Engineer: The target is cytochrome-c peroxidase from Cystobacterineae.

Target sequence: MKRNRLWLGVGLMSLGALSTSCSKEAPAPQAAPAPTAAAPAESAPAAAAPEPPPQMAYAKLVSFFRPSASQAAVAKKDTPERIALGRMLFFENRLSKNHDISCNSCHDLASFGVDGKATSDGHKGQKGSRNSPTVFHAAGHVAQFWDGRAATLEDQASGPMMNPAEMAMPSEKHVLATLNSIPQYVKAFKVAFPGDKKPVSVTNAARSIAAFERELLTTSRFDKYLAGDEQALSEQERRGLNIFASSGCTTCHNGPSVGGTSFQKLGLIEDYPTEDKGRYDVTQNEEDLHKFRVPTLRNVEKTGPWFHDGSVKELATAVRLMGKHQLGTTLSDSEVDDIVAFLKSLTGELPGPELLSPPELPPSTASTPKPDPT

Starting minibinder: MTIREKLAKKAEEHGMTFEQLEKKTEDGGSKGLFKFVLEHDFPKDVKNNDDYQEFNDLFIELFKPYKEKRKQ

Here is the predicted structure of the unmutated complex.
């Protein structure tokens, strides 16, 4: 009951290269005339948009949510020294077998903590089967990874380093050899863990990375709305929030991160085709088949492609699929547009460069293990 | 007190049996349930991760009849 946490630290936090949305750009269209091409035959247009539901009172709408700032309390025991060390380690490519992958490779902080790919590239270009979720607001989640296999950020942070499909470090011993070979890291660990007789450890690396990740929060126009500034949202965005709540999206997408608080089956009302067993792979319980941690919707405008496997390329399509598969509701085009507008209000300001810019990392020494592309 | 028990108590306080609430959910899906939930401030009773998960699980249970009707 109180422990829905199982962990093993084996992650599919995948890493990678560019989004592949570019493609065949046709020559510039001519300014000429009547197009004869039919509109895509994807769907018949509805005769008229349904009337939006009556606008709910502000006080009822906000009761589903909490401000982003409420998440800051999880970080109150972090020290500046652990956060600074965690920042260095987050950008540290030498924590991968070939010295070419860091946490930032898949969780690009300049890109809202994602890499924009359906699945990320790991060591030797290996791909997982799941999308790399944003690292922003991850501290507030009930568990880490899409299937919740890590209970905490600390439990999650060490997994990718030694996962052969991700950063591929051959052992904890190899991680320690790398870190101990660099005097500035040895000093940083001693400073961050002053009472520890063995401060350079995978455990303390994970604790430092987690401390840094707890700082990765954004605030958005929606937070101003929650604080009483009802005009922080546009009229369309307020309509979208009303539809979002009255349709039942807030069953799962609630709390300070508009998600992250629970697990749910993808395809709750109407089966969703997927081979991914989800949380079943963690618990071996049949009722967990195709269950996933409900993702945060904060910054969701920027963290595509969408769903656990990155298979959905348009946010409007993701919204429509959520209505169909989770709620059994066919949302009209105007309802989808209004919800998408609301979701865009959840896009926050990124923290400043003092947190997000790559730090200058200390140099290797002659004893630093060499990159190994195999 | 479980989230189910809290919801049943909220329904009773407003002159509705839990069976009547189940019927509204069976007929109206999520919109049927959320009309009641929102009108009676039930989100204030759902405050932490355990509560969110229990509410989510209850939602699955309440939606079973709605889901089965759609198959027919």
């Amino acid at each position: 009951m109180k422990r829905n946490r199982l962990w093993l630290g084996v992650g599919l936090m995948s890493l990678g290269a560019l989004s592949t949305s570019c493609s065949k750009e046709a020559p510039a269209p001519q300014a000429a005339p009547a197009p004869t091409a039919a509109a895509p035959a994807e769907s018949a247009p509805a005769a008229a948009a349904p009337e939006p539901p009556p606008q709910m009172a502000y006080a009822k709408l906000v009761s589903f949510f909490r401000p982003s700032a409420s998440q800051a309390a999880v970080a109150k025991k972090d020290t500046p020294e652990r956060i600074a060390l965690g920042r260095m380690l987050f950008f540290e490519n030498r924590l991968s077998k070939n010295h070419d992958i860091s946490c930032n490779s898949c969780h690009d902080l300049a890109s809202f903590g994602v890499d924009g790919k359906a699945t990320s590239d790991g060591h030797k270009g290996q791909k997982g089967s799941r999308n790399s979720p944003t690292v922003f607001h991850a501290a507030g989640h009930v568990a880490q990874f899409w299937d919740g296999r890590a209970a905490t950020l600390e439990d999650q942070a060490s997994g990718p380093m030694m996962n052969p499909a991700e950063m591929a470090m051959p052992s904890e011993k190899h991680v320690l050899a790398t870190l101990n070979s660099i005097p500035q890291y040895v000093k940083a660990f001693k400073v961050a863990f002053p009472g520890d007789k063995k401060p350079v450890s995978v455990t303390n690396a994970a604790r430092s990375i987690a401390a840094f990740e707890r700082e990765l929060l954004t605030t958005s126009r929606f937070d101003k709305y929650l604080a009483g500034d009802e005009q922080a949202l546009s009229e369309q965005e307020r309509r979208g929030l009303n539809i979002f709540a009255s349709s039942g999206c807030t069953t799962c997408h609630n709390g300070p991160s508009v998600g992250g608080t629970s697990f749910q089956k993808l395809g709750l009302i109407e089966d969703y085709p997927t081979e991914d067993k989800g949380r079943y792979d963690v618990t071996q319980n049949e009722e967990d088949l195709h269950k996933f941690r409900v993702p945060t919707l904060r910054n969701v405008e920027k963290t595509g492609p969408w769903f656990h496997d990155g298979s959905v390329k348009e946010l409007a399509t993701a919204v429509r699929l959520m209505g169909k598969h989770q709620l059994g509701t066919t949302l009209s085009d105007s309802e989808v547009d209004d919800i998408v507008a609301f979701l865009k209000s959840l896009t926050g300001e990124l923290p400043g460069p003092e947190l997000l810019s790559p730090p200058e990392l200390p140099p290797s020494t002659a004893s630093t293990p060499k990159p190994d592309p195999t | 007190m479980t989230i189910r028990e809290k919801l049943a108590k909220k329904a009773e306080e407003h002159g509705m049996t839990f069976e009547q609430l189940e019927k509204k959910t069976e007929d109206g899906g999520s919109k049927g349930l959320f009309k009641f939930v929102l009108e009676h401030d039930f989100p204030k009773d759902v405050k932490n991760n355990d509560d969110y998960q229990e509410f989510n699980d209850l939602f699955i249970e309440l939606f079973k009849p709605y889901k089965e009707k759609r198959k027919q």

All structures and binding changes here are computed predictions, not observations.

The first round is Phe59→Gln, in binder helix 4, where the ring rests against target Thr251 and Leu268. What happens?

Analyst: It scores far above the start and becomes the running best. Gln59 hydrogen-bonds to target Gln264, while binder Ser30 and Phe34 gain contact with target Leu327. A slimmer, polar side chain may let the binder settle more comfortably.

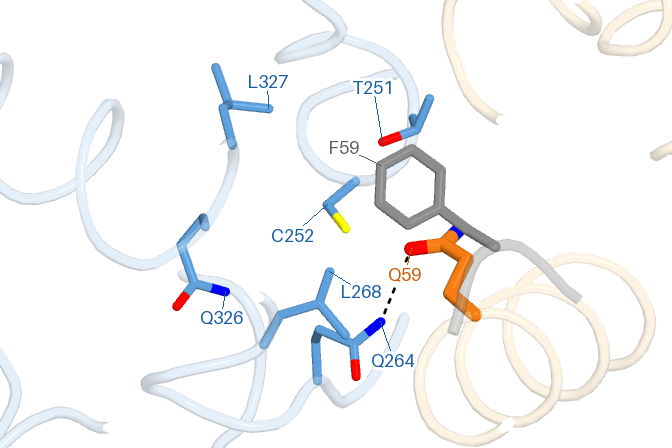
Phe59→Gln, with the old side chain gray, the new one orange, and target residues including Thr251, Gln264 and Leu268 blue. Each close-up shows one of several predicted models, with close polar atoms joined by dashes; the description keeps to bonds found in a majority of the models.

Engineer: And Asn56→Leu? This helix 4 asparagine hydrogen-bonds with target Ser262, Phe263 and Gln264.

Analyst: It is predicted to be severely damaging, and we keep Asn56. No reliable bound arrangement emerges, so contacts cannot explain the drop.

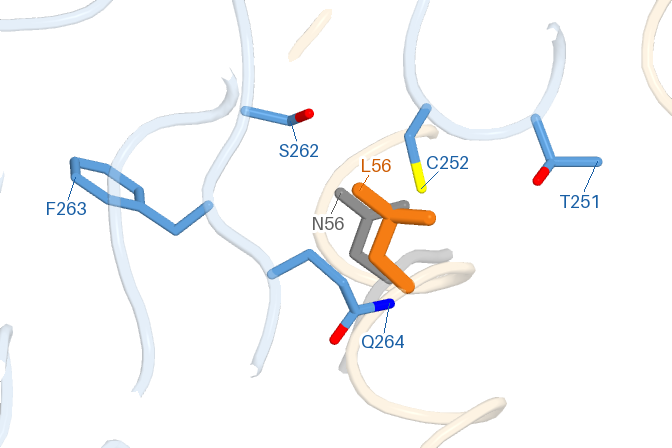
Asn56→Leu beside target Ser262, Phe263 and Gln264.

Engineer: In binder helix 3, Phe34 touches target Thr251 and Leu327. What does Phe34→Tyr do?

Analyst: It scores about level with the running best and is not kept. Tyrosine retains both contacts and adds target Gly248, while binder Gln59 loses its hydrogen bond. Either ring seems to fit.

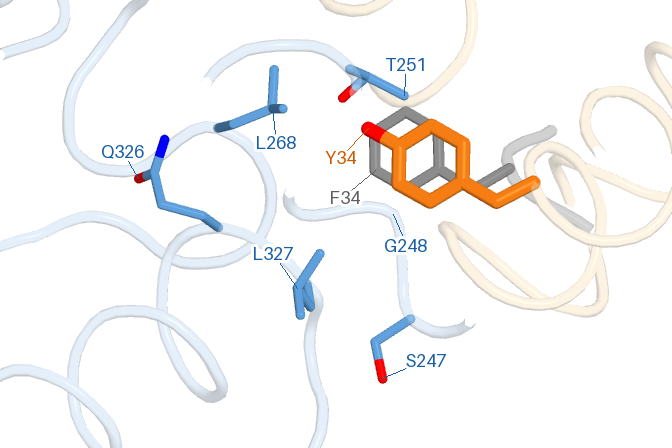
Phe34→Tyr with target Gly248, Thr251 and Leu327.

Engineer: What about Lys67→Arg in helix 4? The lysine lies against target Leu268 and Ile269, bonds to the Gly267 backbone and forms a salt bridge with Asp271.

Analyst: The replacement is predicted to be tolerated, without gain, so lysine stays. Arginine loses the salt bridge and bonds to the target's Leu268 backbone instead. It preserves the packing, which may be what matters.

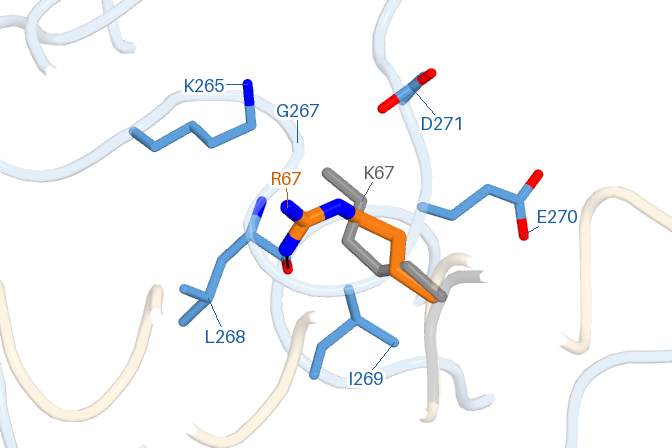
Lys67→Arg near target Gly267, Leu268, Ile269 and Asp271.

Engineer: How does Gln59→Tyr fare, given the glutamine's hydrogen bond to target Gln264?

Analyst: It is far inferior by the score, and Gln59 remains. The binder cannot be placed with confidence. Since phenylalanine also trails glutamine, an aromatic ring is probably too bulky here.

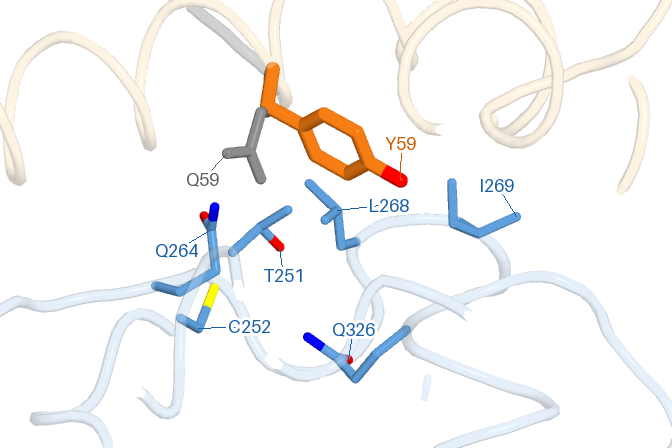
Gln59→Tyr laid onto the earlier design's pose, near target Thr251, Gln264 and Leu268.

Engineer: Next is Ser30→Pro/Pro43→Met. Ser30, in helix 3, touches target Leu327 and bonds to its backbone. Pro43, in a loop, touches target Phe64.

Analyst: The pair scores above the running best, and both are carried forward. Pro30 sits against target Ile269 and Leu327, Met43 spans target Phe64 and Thr251, and binder Arg70 also reaches Ile269. Broader nonpolar contact plausibly outweighs the lost hydrogen bond, though neither replacement can be credited alone.

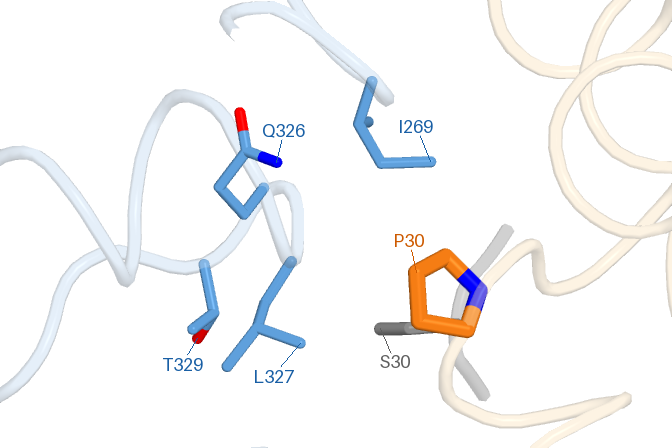
Ser30→Pro beside target Ile269 and Leu327.

Engineer: What of Phe63→Arg/Arg70→Lys, in helix 4? Phe63 covers target Leu268 and Ile269. Arg70 touches target Ile269 and Gly328, bonds to the latter's backbone and pairs with Glu270.

Analyst: That scores far below the running best and is dropped. Arg63 keeps the same neighbors, but Lys70 has no lasting contact and binder Gln59 loses its hydrogen bond. The cost could come from placing charge on a hydrophobic patch, losing Arg70's contacts, or both.

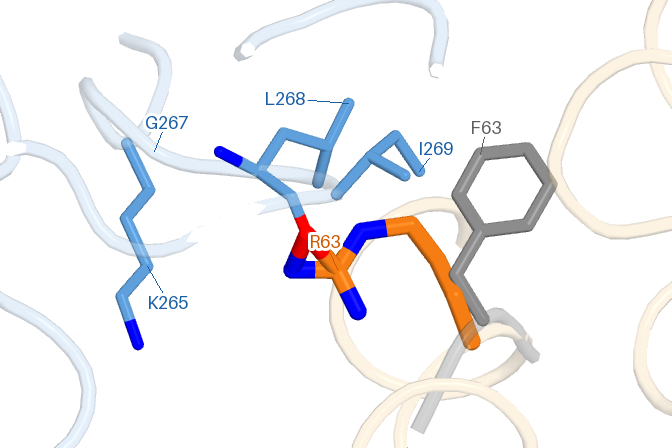
Phe63→Arg with target Leu268 and Ile269.

Engineer: Suppose Phe34→Tyr is made now, with the phenylalanine touching target Gly248, Thr251 and Leu327?

Analyst: By the score it is roughly equivalent, so the running best stands. Tyrosine keeps those contacts, and binder Gln59 again loses its bond. The hydroxyl appears to add little.

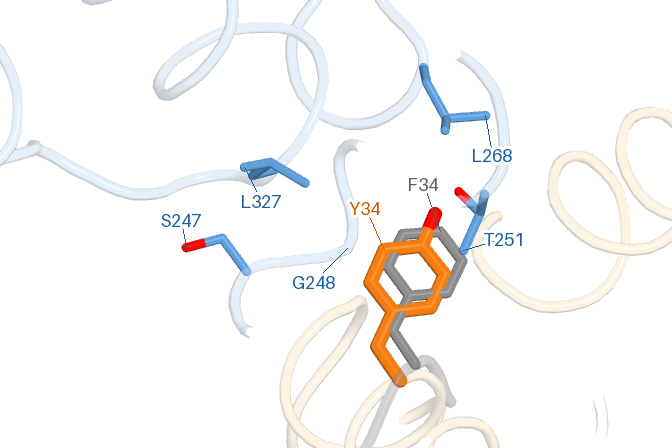
Phe34→Tyr among target Gly248, Thr251 and Leu327.

Engineer: And Phe34→Tyr/Tyr52→Gln? Phe34 has those same partners, while Tyr52, in helix 4, leans on target Asn254 and Thr261.

Analyst: This pair is superior by the score and becomes the running best. Gln52 hydrogen-bonds to target Asn254 and the Thr251 backbone, and touches Ser262. Tyr34 keeps the ring's contacts, while binder Asn49 leaves target Val142 and binder Gln59 loses its bond. Since Tyr34 alone is neutral, the gain likely comes from Gln52's hydrogen bonds, perhaps in concert with Tyr34.

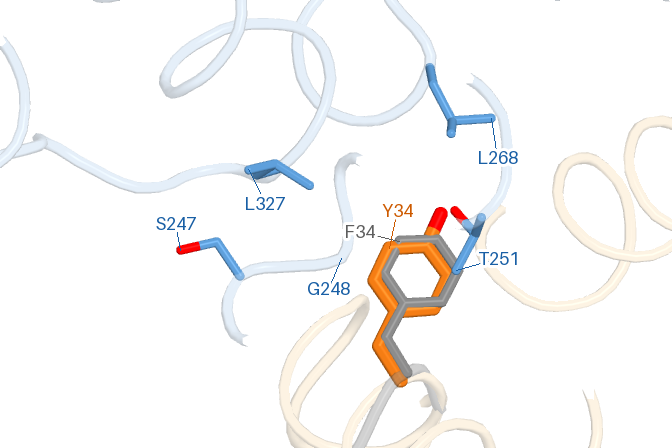
Phe34→Tyr near target Ser247, Gly248, Thr251 and Leu327.

Engineer: What does Asn56→Leu do in this design? The asparagine still bonds with target Ser262, Phe263 and Gln264.

Analyst: Here it is predicted to be tolerated, though it is not adopted. Leucine nestles against target Cys252, Ser262 and Gln264 and keeps its backbone bond to Gln264, while binder Gln52 loses touch with Ser262. The contrast with the second round suggests that the intervening replacements make this position more forgiving.

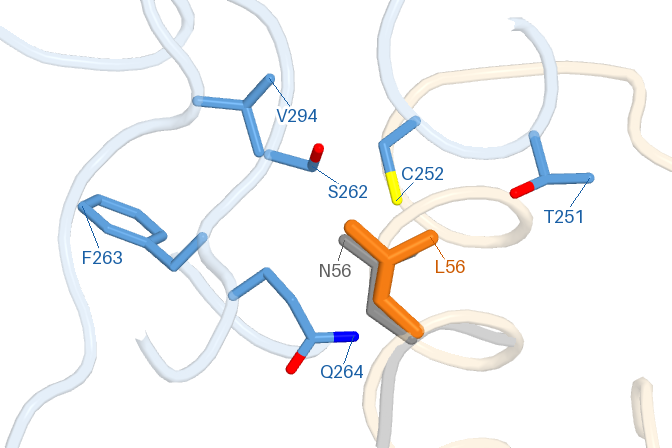
Asn56→Leu with target Cys252, Ser262 and Gln264.

Engineer: And Asn56→Ser, starting from the same hydrogen bonds?

Analyst: It scores about the same, and Asn56 stays. Serine bonds with target Ser262 and Gln264 but not Phe263. New contacts from binder Gln53 to target Ser262 and binder Phe55 to target Thr251 may compensate.

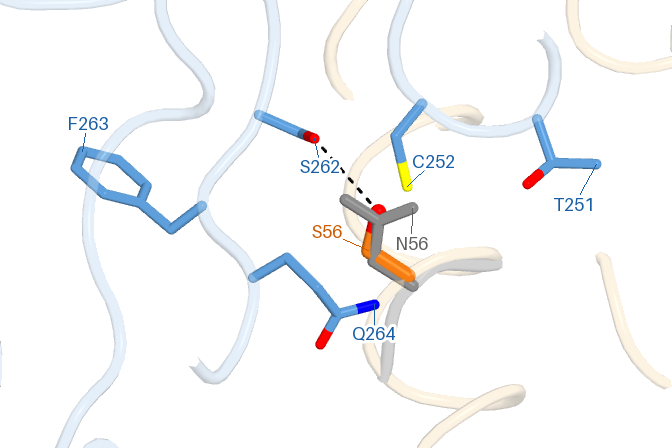
Asn56→Ser beside target Ser262, Phe263 and Gln264.

Engineer: Consider Asp57→Ile/Arg70→Asp. Asp57, in helix 4, forms a salt bridge with target Lys291. Arg70 forms one with target Glu270 and touches Ile269 and Gly328.

Analyst: Together they are predicted to be damaging, and neither is kept. Ile57 only grazes Lys291, Asp70 finds no stable partner, and binder Ile60 loses target Lys265. The missing salt bridges are a likely cause, but their shares cannot be separated.

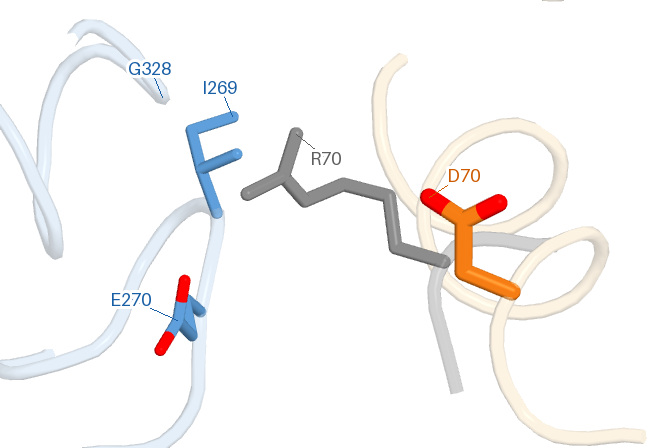
Arg70→Asp near target Ile269, Glu270 and Gly328.

Engineer: How about Lys67→Trp, where lysine contacts target Gly267, Leu268, Ile269 and Asp271?

Analyst: It scores below the running best and is set aside. The binder adopts a different pose, with Trp67 on target Ile269 and Leu327. A broad, rigid ring may fit poorly where flexible, positive lysine and arginine both serve.

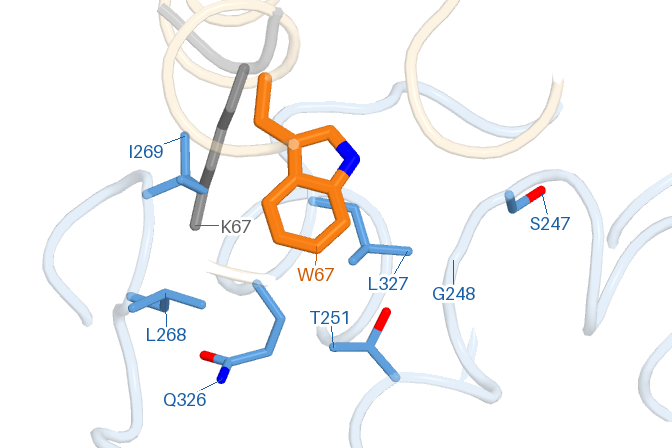
Lys67→Trp with the old binder laid onto the new pose, near target Ile269 and Leu327.

Engineer: Binder Asn49, in helix 4, touches target Thr261. What comes of Asn49→His?

Analyst: It is predicted to be neutral, so Asn49 remains. Histidine keeps Thr261 and adds target Val142, a contact that apparently contributes little.

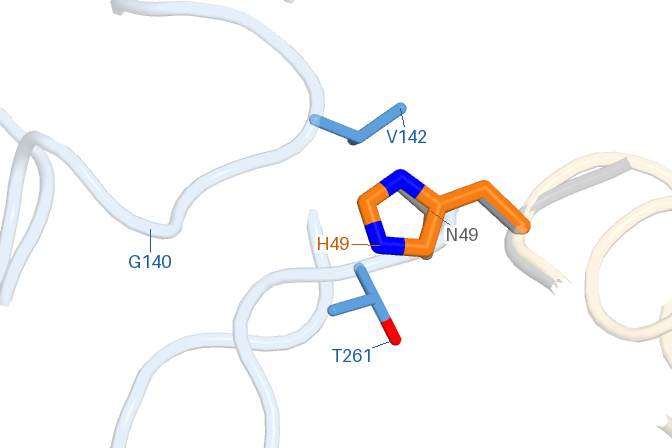
Asn49→His beside target Val142 and Thr261.

Engineer: And Tyr66→Arg/Lys71→Asp, in helix 4? Tyr66 rests on target Ile269, and Lys71 pairs with target Asp271.

Analyst: The variant is far inferior by the score and is discarded. Arg66 holds no consistent contact, and Asp71 faces the like charge of Asp271. Binder Lys67 and Arg70 lose their packing against target Leu268 and Ile269 respectively, although binder Phe55 gains target Thr251. Repulsion and lost packing could both contribute.

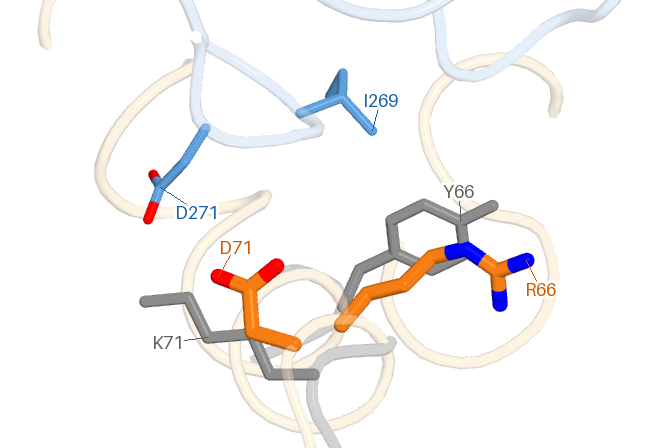
Tyr66→Arg/Lys71→Asp with target Ile269 and Asp271.

Engineer: What about Asn56→Asp/Lys71→Gln? Asn56 bonds with target Ser262, Phe263 and Gln264, and Lys71 has its bridge to target Asp271.

Analyst: It scores on a par with the running best, which stays. Asp56 keeps the bonds to Ser262 and Gln264, Gln71 hydrogen-bonds to Asp271, and binder Gln53 and Phe55 add packing. A neutral hydrogen-bond donor seems adequate at 71, at least in this pairing.

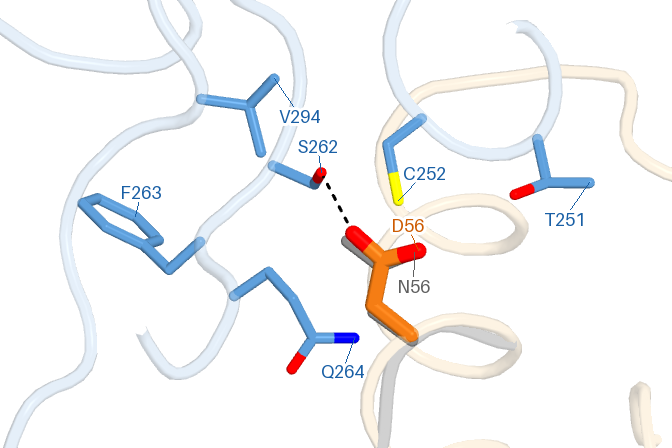
Asn56→Asp near target Ser262, Phe263 and Gln264.

Engineer: Which design is best overall?

Analyst: The one carrying Ser30→Pro/Phe34→Tyr/Pro43→Met/Tyr52→Gln/Phe59→Gln. It scores far above the start, and its interface is predicted with confidence.

Its sequence: MTIREKLAKKAEEHGMTFEQLEKKTEDGGPKGLYKFVLEHDFMKDVKNNDDQQEFNDLQIELFKPYKEKRKQ

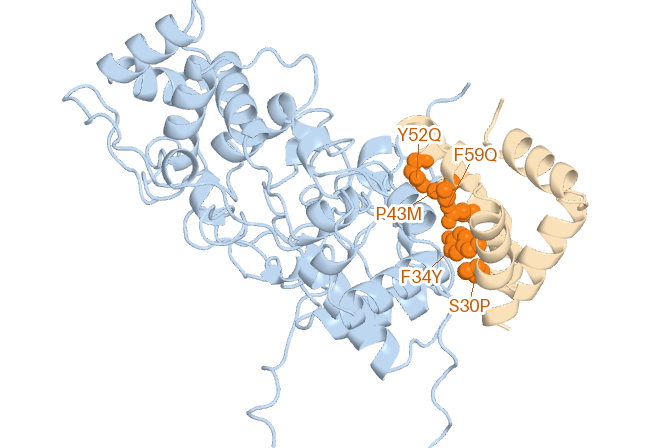
The final complex, with the target pale blue, the binder pale orange and side chains that differ from the start as orange spheres.

Engineer: So what does this target want from a binder?

Analyst: The predictions favor nonpolar cover for target Leu268, Ile269 and Leu327, supplied by binder Pro30, Phe63, Tyr66 and either phenylalanine or tyrosine at 34. Binder Leu38 and Met43 cover target Phe64. They also favor glutamine at binder 52, bonding to target Thr251 and Asn254, and at 59, where shedding the ring seems to matter more than the hydrogen bond.

The preferred charges are complementary: binder Arg70 faces target Glu270, binder Lys67 and Lys71 face target Asp271, and binder Asp41 and Asp57 face target Lys60 and Lys291. Arginine is tolerated at 67, as is glutamine at 71 alongside Asp56. Position 56 accepts several side chains in the best design, though leucine is very costly in an earlier one.

The predictions argue against aromatic rings at 59 and tryptophan at 67. From paired replacements only, they also disfavor arginine at 63 or 66, giving up Arg70 or Asp57, and placing acidic residues opposite target Glu270 and Asp271.